The target is an acyltransferase from Gammaproteobacteria.

Target sequence: MIRKFYYILRSKLFIWNVRRKKGIVGCGAILNNGNYISPHNITIGKFCYIGPSASLYARGGIDIGDGTIIGPRVIIHTSNHDYNSTECVPYGHNYVHKKVTIGKAVWIGDSVIILPGSSIGDGCIISAGSVVRGNLEPYSIYSGNPAMLISKRKNSNDFEINVKDENFYLKRKL

Starting minibinder sequence: MFENEEDMEDFIEELEELDPDDLPRFIRRATRRFRRAFEENGGDGFSDEERFFFAELSYYLRQLQ

The two are predicted to dock like this:
């Protein structure tokens, strides 16, 4: 009972801090302890779950669609050093920023790393420990470093209907 | 504050439904309820767990200032 109270209270505090710093967090979301950096560039949709020890480095922008579940220890980068600069080594003083976009009802596994400029389509599953770069097609399963298509999700039409009707796991749990 | 199991369940349900933007108001109300109960029953009527709980509320209230 006391543990449930603290869990809920901490989540509300993280959401409050993100919103206070001009970020967007939709209703029904759960934010665990983690790093929410440059929160004014974070948009988290309705009924999202952000697992413990996640790091959202949002200088380049992070959009997370409704119903997405992010596992523990996930890292999202949206900036890189300008390593093509000849100013000094190993990289110059400037940064390159590229937005990360994660669709609706995506499942991001434990310890996934998402690199700057990545786009993950609706309904994807990203296997634990993968490194995501580039544009991932919707309703598909990806794994590895770099994450590569393993298969399309069976019953994708049913999942599309569930996304449209907002039949998200976290909404039904509440 | 938590005289029975139903009072605690109601308190948790209120927190679950709470819009995070209203968190400062909720924490202030909870802190006042605990203080009132503490004054009415004396400090000896609270378990270590309850005392820790309200120390945590006080901490969160300062974070929201």
């Amino acid at each position: 009972m006391i543990r449930k109270f603290y869990y809920i209270l901490r989540s509300k505090l993280f959401i409050w801090n993100v919103r206070r710093k001009k970020g967007i967090v939709g209703c029904g979301a759960i934010l665990n302890n983690g790093n929410y950096i440059s929160p004014h560039n974070i948009t988290i949709g309705k009924f999202c779950y952000i697992g413990p020890s996640a790091s959202l480095y949002a200088r380049g922008g992070i959009d997370i669609g409704d119903g997405t579940i992010i596992g523990p220890r996930v890292i999202i980068h949206t900036s890189n050093h300008d390593y093509n600069s000849t100013e000094c080594v190993p990289y110059g003083h400037n940064y390159v920023h590229k937005k990360v976009t994660i669709g609706k009802a995506v499942w991001i596994g434990d310890s996934v790393i998402i690199l700057p400029g990545s786009s993950i389509g609706d309904g994807c599953i990203i296997s634990a420990g993968s490194v995501v770069r580039g544009n991932l097609e919707p309703y598909s399963i990806y794994s590895g470093n770099p994450a590569m298509l393993i298969s399309k999700r069976k019953n994708s039409n049913d999942f599309e209907i569930n996304v449209k009707d907002e039949n998200f796991y976290l909404k039904r749990k509440l | 504050m938590f005289e029975n199991e139903e009072d605690m369940e109601d308190f948790i349900e209120e927190l679950e439904e709470l819009d995070p933007d209203d968190l400062p108001r909720f924490i202030r109300r909870a802190t006042r309820r605990f203080r009132r109960a503490f004054e009415e029953n004396g400090g000896d009527g609270f378990s270590d767990e309850e005392r820790f709980f309200f120390a945590e509320l006080s901490y969160y209230l300062r974070q929201l200032q």

All structures and effects described here come from computation, and none has been measured experimentally.

Trial 1 introduces F52Y into the starting design, and the predicted effect is neutral. In the binder's third helix, Phe52 has no stable contact with the target, and tyrosine only grazes target Ile2 and Tyr6. The added hydroxyl appears to offer little, and the baseline is unchanged.

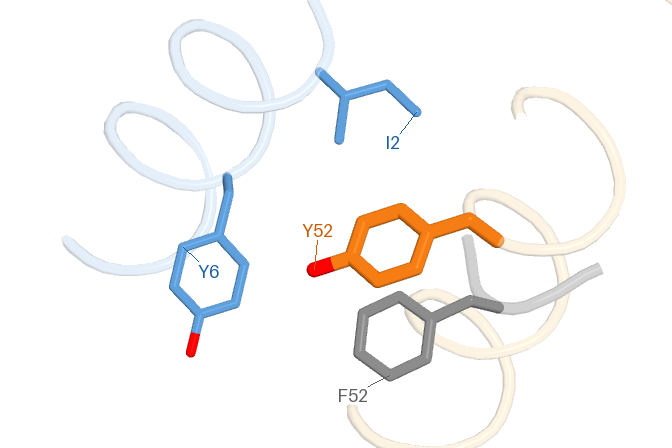
F52Y near target Ile2 and Tyr6, with the old side chain in gray, the new one in orange and target residues in blue. In every panel, a dashed line is a polar contact in that particular model; the discussion ignores those that don't recur across predictions.

Trial 2 combines D19N, I27L and E49F, with essentially no predicted effect. In the binder's loop, Asn19 forms a hydrogen bond to target Arg19 where aspartate formed a salt bridge. Leu27 in the second helix only brushes target Leu9, as isoleucine did, and Phe49 in the third rests on target Ile2, as glutamate did. None is retained.

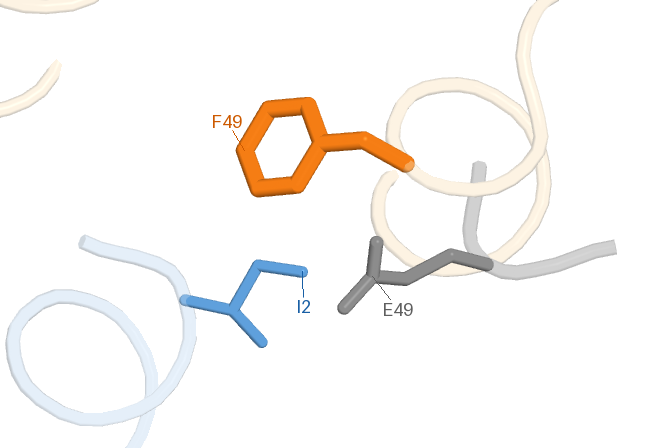
E49F beside target Ile2.

In trial 3, E49A alone has a large positive predicted effect. Alanine keeps the contact with target Ile2, and nearby binder Phe52 now packs against target Phe5, although binder Pro20 loses target Trp16. Removing a charged side chain from beside a hydrophobic residue may help, but phenylalanine also removed the charge in trial 2 without a net gain, so small size probably matters too. This variant becomes the baseline.

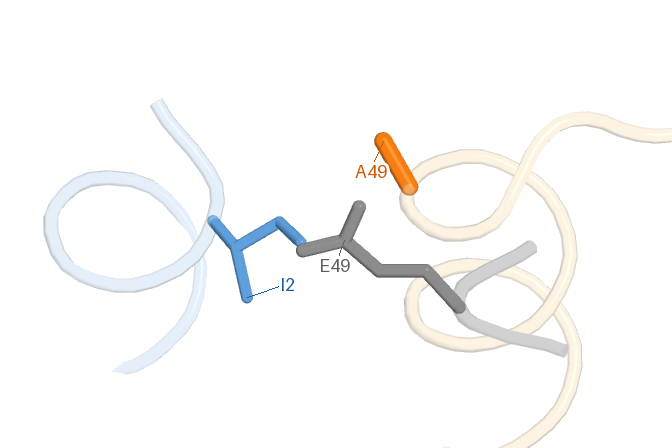
E49A beside target Ile2, with the old binder superimposed on the new pose.

The predicted effect of E3K, L18V and F53M together in trial 4 is positive. Binder residue 3 has no lasting target contact in either form, and Val18 preserves the loop's backbone hydrogen bond to target Lys12. In the third helix, Met53 keeps target Phe5 but gives up Ile2, while binder Leu15 gains packing with target Lys12 and binder Ile27 with target Leu9. Flexible methionine may let the helices settle more closely, though its contribution is not isolated. All three substitutions enter the baseline.

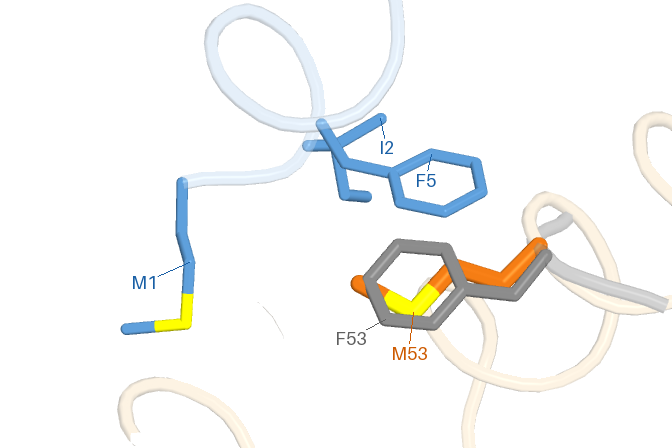
F53M with target Met1, Ile2 and Phe5.

Trial 5 tests D19E, D21E and L23M, for which the predicted effect is strongly negative. Both loop aspartates formed salt bridges with target Arg19, whereas neither glutamate holds a steady contact. At the start of the second helix, Met23 keeps target Lys12 but exchanges Leu13 for Trp16. The binder shifts, and its Ile12 leaves target Met1 and Lys4. The longer acids may be poorly placed to reach the arginine, but methionine could share responsibility. The baseline stands.

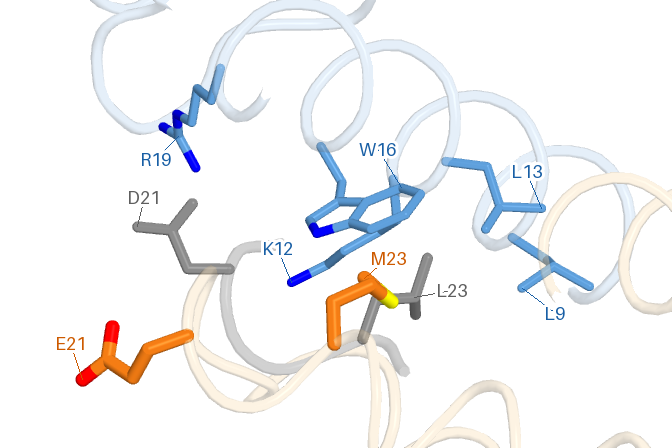
L23M and D21E with target Leu9, Lys12, Leu13, Trp16 and Arg19.

Trial 6 makes the single substitution L23K and gives a large negative predicted effect. Binder Leu23 lies against target Lys12 and Leu13, and with lysine in its place the complex cannot be modelled with confidence. A positive charge is probably unwelcome on a hydrophobic patch beside another lysine. Leucine is kept.

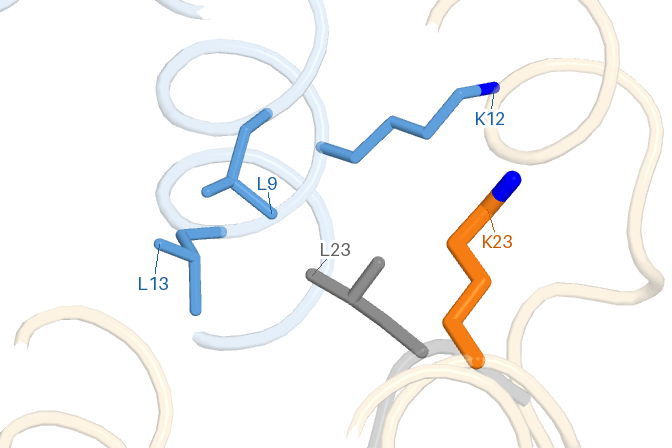
L23K with target Leu9, Lys12 and Leu13, the variant superimposed on the earlier design's pose.

For F11E with L23I in trial 7, the predicted effect is negative. Glu11 in the binder's first helix still touches target Phe5, but an acid replaces an aromatic partner. Ile23 adds target Leu9 to the contacts leucine made. The pose moves, and binder Glu16 loses its salt bridge to target Lys4 and its packing with Ile8. Poorer chemistry against Phe5 is a plausible cause, and the pair is discarded.

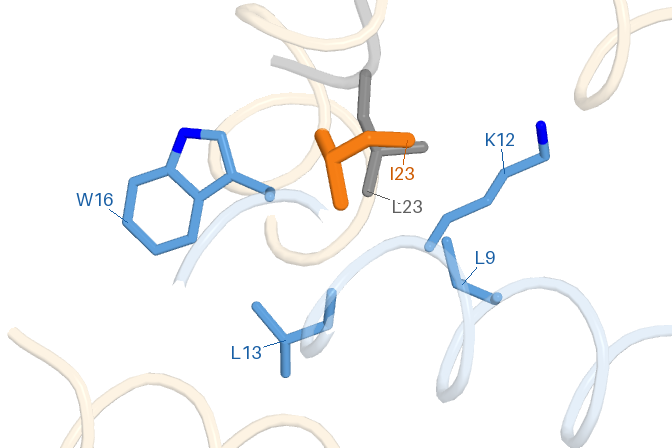
L23I with target Leu9, Lys12, Leu13 and Trp16.

Trial 8 pairs I27W with M53W, and the predicted effect is strongly negative. Trp27 stays on target Leu9, but Trp53 abandons target Phe5 for Arg3 and Tyr6. The binder is displaced, with its Ala49 and Phe52 both losing target Ile2. One or both large rings probably crowd the interface, and neither is carried forward.

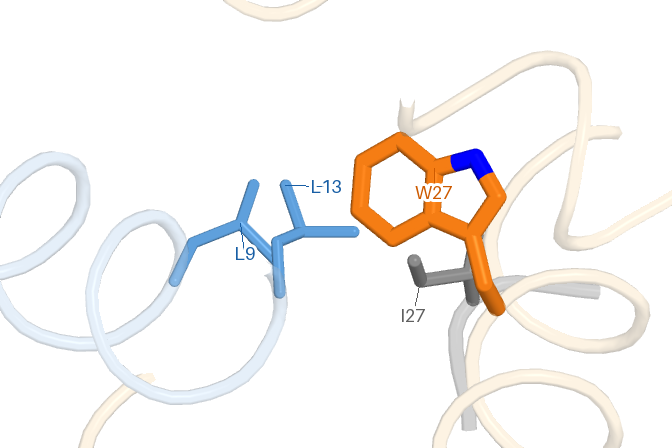
I27W with target Leu9 and Leu13.

A large negative predicted effect follows E5A, I12L and L23W in trial 9. In the starting design, binder Glu5 touches target Met1, binder Ile12 packs against target Met1, Lys4 and Phe5, and binder Leu23 covers target Lys12 and Leu13. The variant has no reliable pose, so new contacts cannot be assigned. Tryptophan may be too bulky at position 23, but the cause is unresolved and the baseline remains.

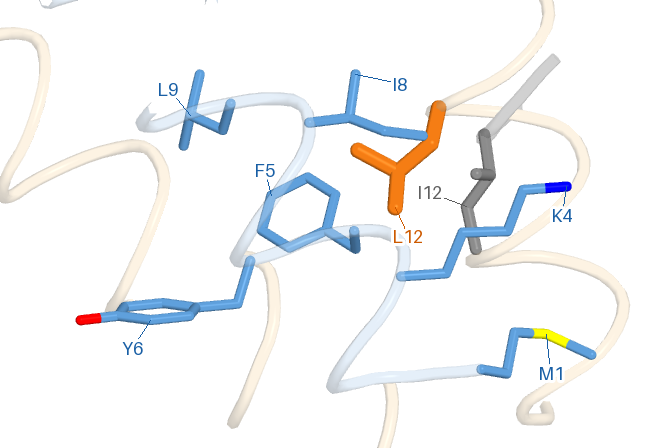
I12L with target Met1, Lys4, Phe5, Tyr6, Ile8 and Leu9, the variant superimposed on the earlier design's pose.

In trial 10, V18Q and M53V have a negative predicted effect. Gln18 keeps the backbone hydrogen bond to target Lys12, and Val53 still meets target Phe5. Elsewhere, binder Tyr60 loses its hydrogen bond to target Arg10 while some new packing appears. Short, branched valine may fit against Phe5 less well than methionine, but the contacts give no clear explanation. Both substitutions are dropped.

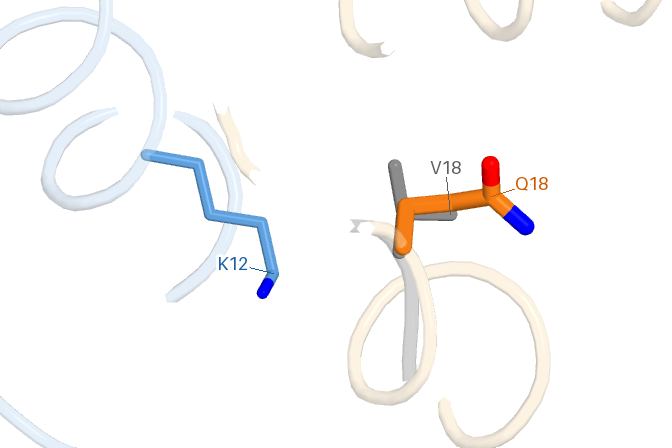
V18Q beside target Lys12.

Trial 11 combines I12V and L23I, and the predicted effect is positive. The smaller Val12 in the first helix keeps target Met1 and Lys4 while releasing Phe5. Ile23 extends leucine's contacts to target Leu9 and Trp16, and binder Ile27 gains target Leu13, although binder Leu15 loses target Lys12. Broader hydrophobic coverage may explain the gain, but neither substitution is tested alone. The result also suggests that F11E was the liability in trial 7. Both substitutions join the baseline.

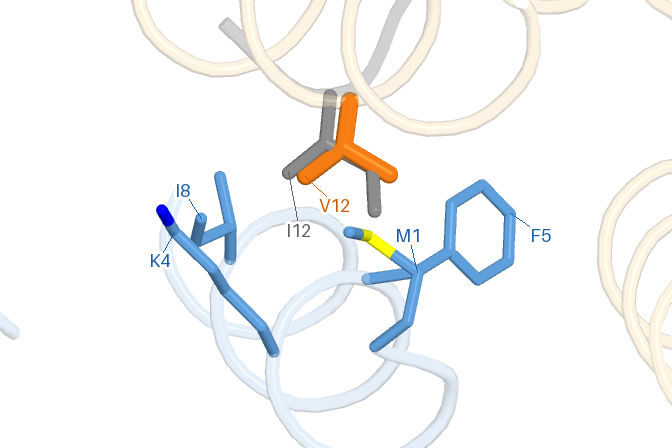
I12V with target Met1, Lys4, Phe5 and Ile8.

Trial 12 places M8R, L15F and E16Q in the first helix, with a strongly negative predicted effect. Arg8 scarcely reaches target Met1, against which methionine packed. Phe15 keeps target Phe5, Ile8 and Leu9 and adds Lys12, while Gln16 replaces the salt bridge to target Lys4 with a hydrogen bond. Lost hydrophobic packing, extra bulk and added positive charge facing a basic helix could each contribute. The baseline is retained.

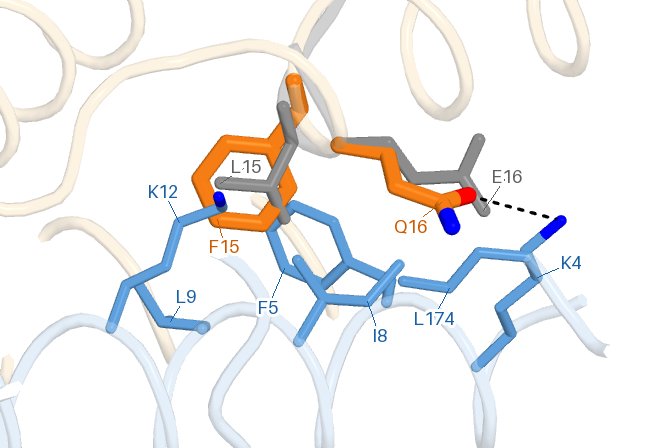
L15F and E16Q with target Lys4, Phe5, Ile8, Leu9, Lys12 and Leu174.

For E9R in trial 13, the predicted effect is negligible. Arginine in the binder's first helix lies against target Met1 just as glutamate does, suggesting that this contact is indifferent to the sign of the charge. Glu9 stays.

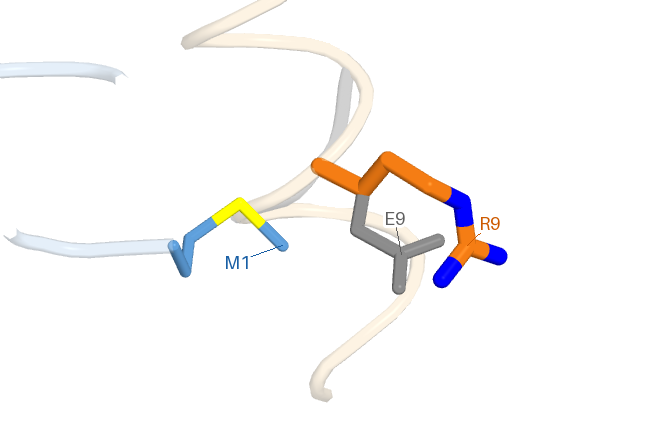
E9R beside target Met1.

Trial 14 tests E16D, which also has a neutral predicted effect. The shorter acid loses the salt bridge and packing with target Lys4, but keeps the contact with target Ile8 and the backbone hydrogen bond to Lys12. The salt bridge therefore seems dispensable, and its loss is unlikely to explain trial 7 or 12 by itself. The baseline keeps Glu16.

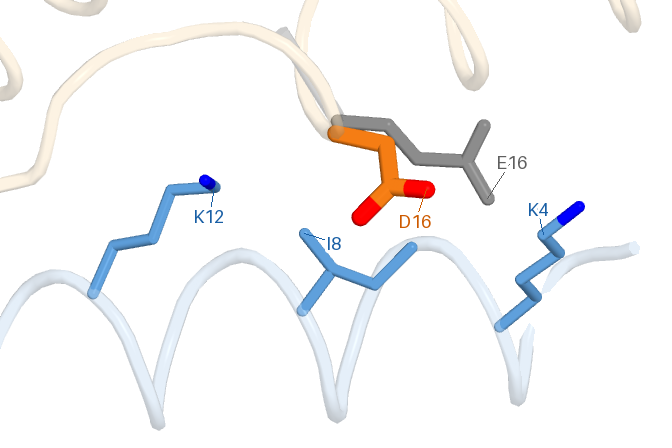
E16D with target Lys4, Ile8 and Lys12.

With E16I, I23V and M53K in trial 15, the predicted effect is large and negative. No dependable pose is obtained. The substitutions remove the acid facing target Lys4, shorten the side chain spanning target Leu9, Lys12, Leu13 and Trp16, and put a charge where methionine met target Phe5. Any of these could destabilize the interface, and none is adopted.

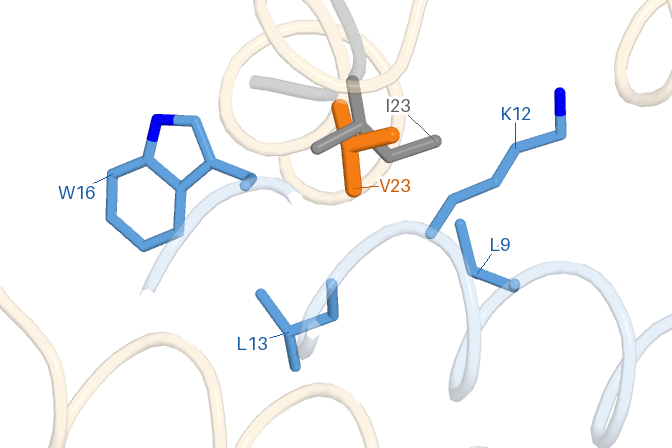
I23V with target Leu9, Lys12, Leu13 and Trp16.

In trial 16, E5S and E9K produce no appreciable predicted effect. Binder residue 5 makes no persistent target contact as either glutamate or serine, and Lys9 keeps the contact with target Met1. This edge of the first helix appears tolerant, and the baseline is unchanged.

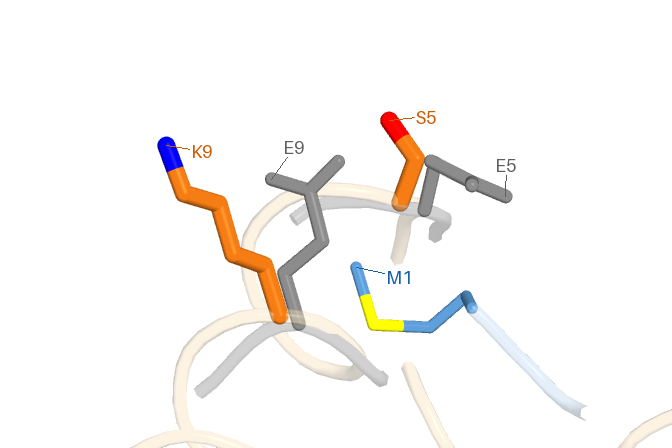
E9K and E5S near target Met1.

The best design is the baseline from trial 11, carrying E3K, I12V, L18V, L23I, E49A and F53M. Its interface is modelled with confidence, and the predicted improvement over the start is large.

Final sequence: MFKNEEDMEDFVEELEEVDPDDIPRFIRRATRRFRRAFEENGGDGFSDAERFMFAELSYYLRQLQ

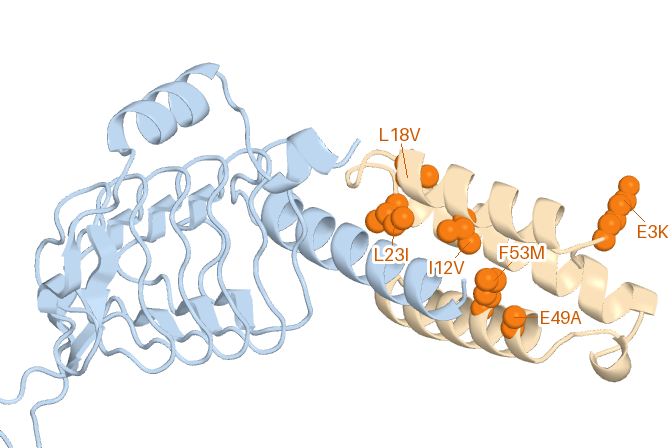
The whole final complex, with the target in pale blue, the binder in pale orange and side chains that differ from the start as orange spheres.

The predictions favor a binder that covers the hydrophobic face of the target's N-terminal helix with closely fitting nonpolar side chains. Opposite target Ile2, they favor a small residue, alanine, at binder position 49, the only gain traced to a single substitution. Target Phe5 is met by binder Phe11, Leu15, Met53 and Leu57, and target Met1 by binder Met8 and Val12. Further along, target Leu9, Leu13 and Trp16 appear best served by medium-sized aliphatic residues at binder positions 23 and 27, supported by Pro24, Tyr60 and Leu64.

In the binder's loop, the favored design pairs Asp19 and Asp21 with target Arg19, while the backbone at positions 16 and 18 hydrogen bonds to target Lys12. Binder positions 5 and 9 tolerate varied polar residues, and position 16 accepts either acid. The clearest thing to avoid is lysine at position 23. Evidence from combined substitutions also argues against charges at positions 8, 11 and 53, tryptophan at 23, 27 or 53, and longer acids in the loop.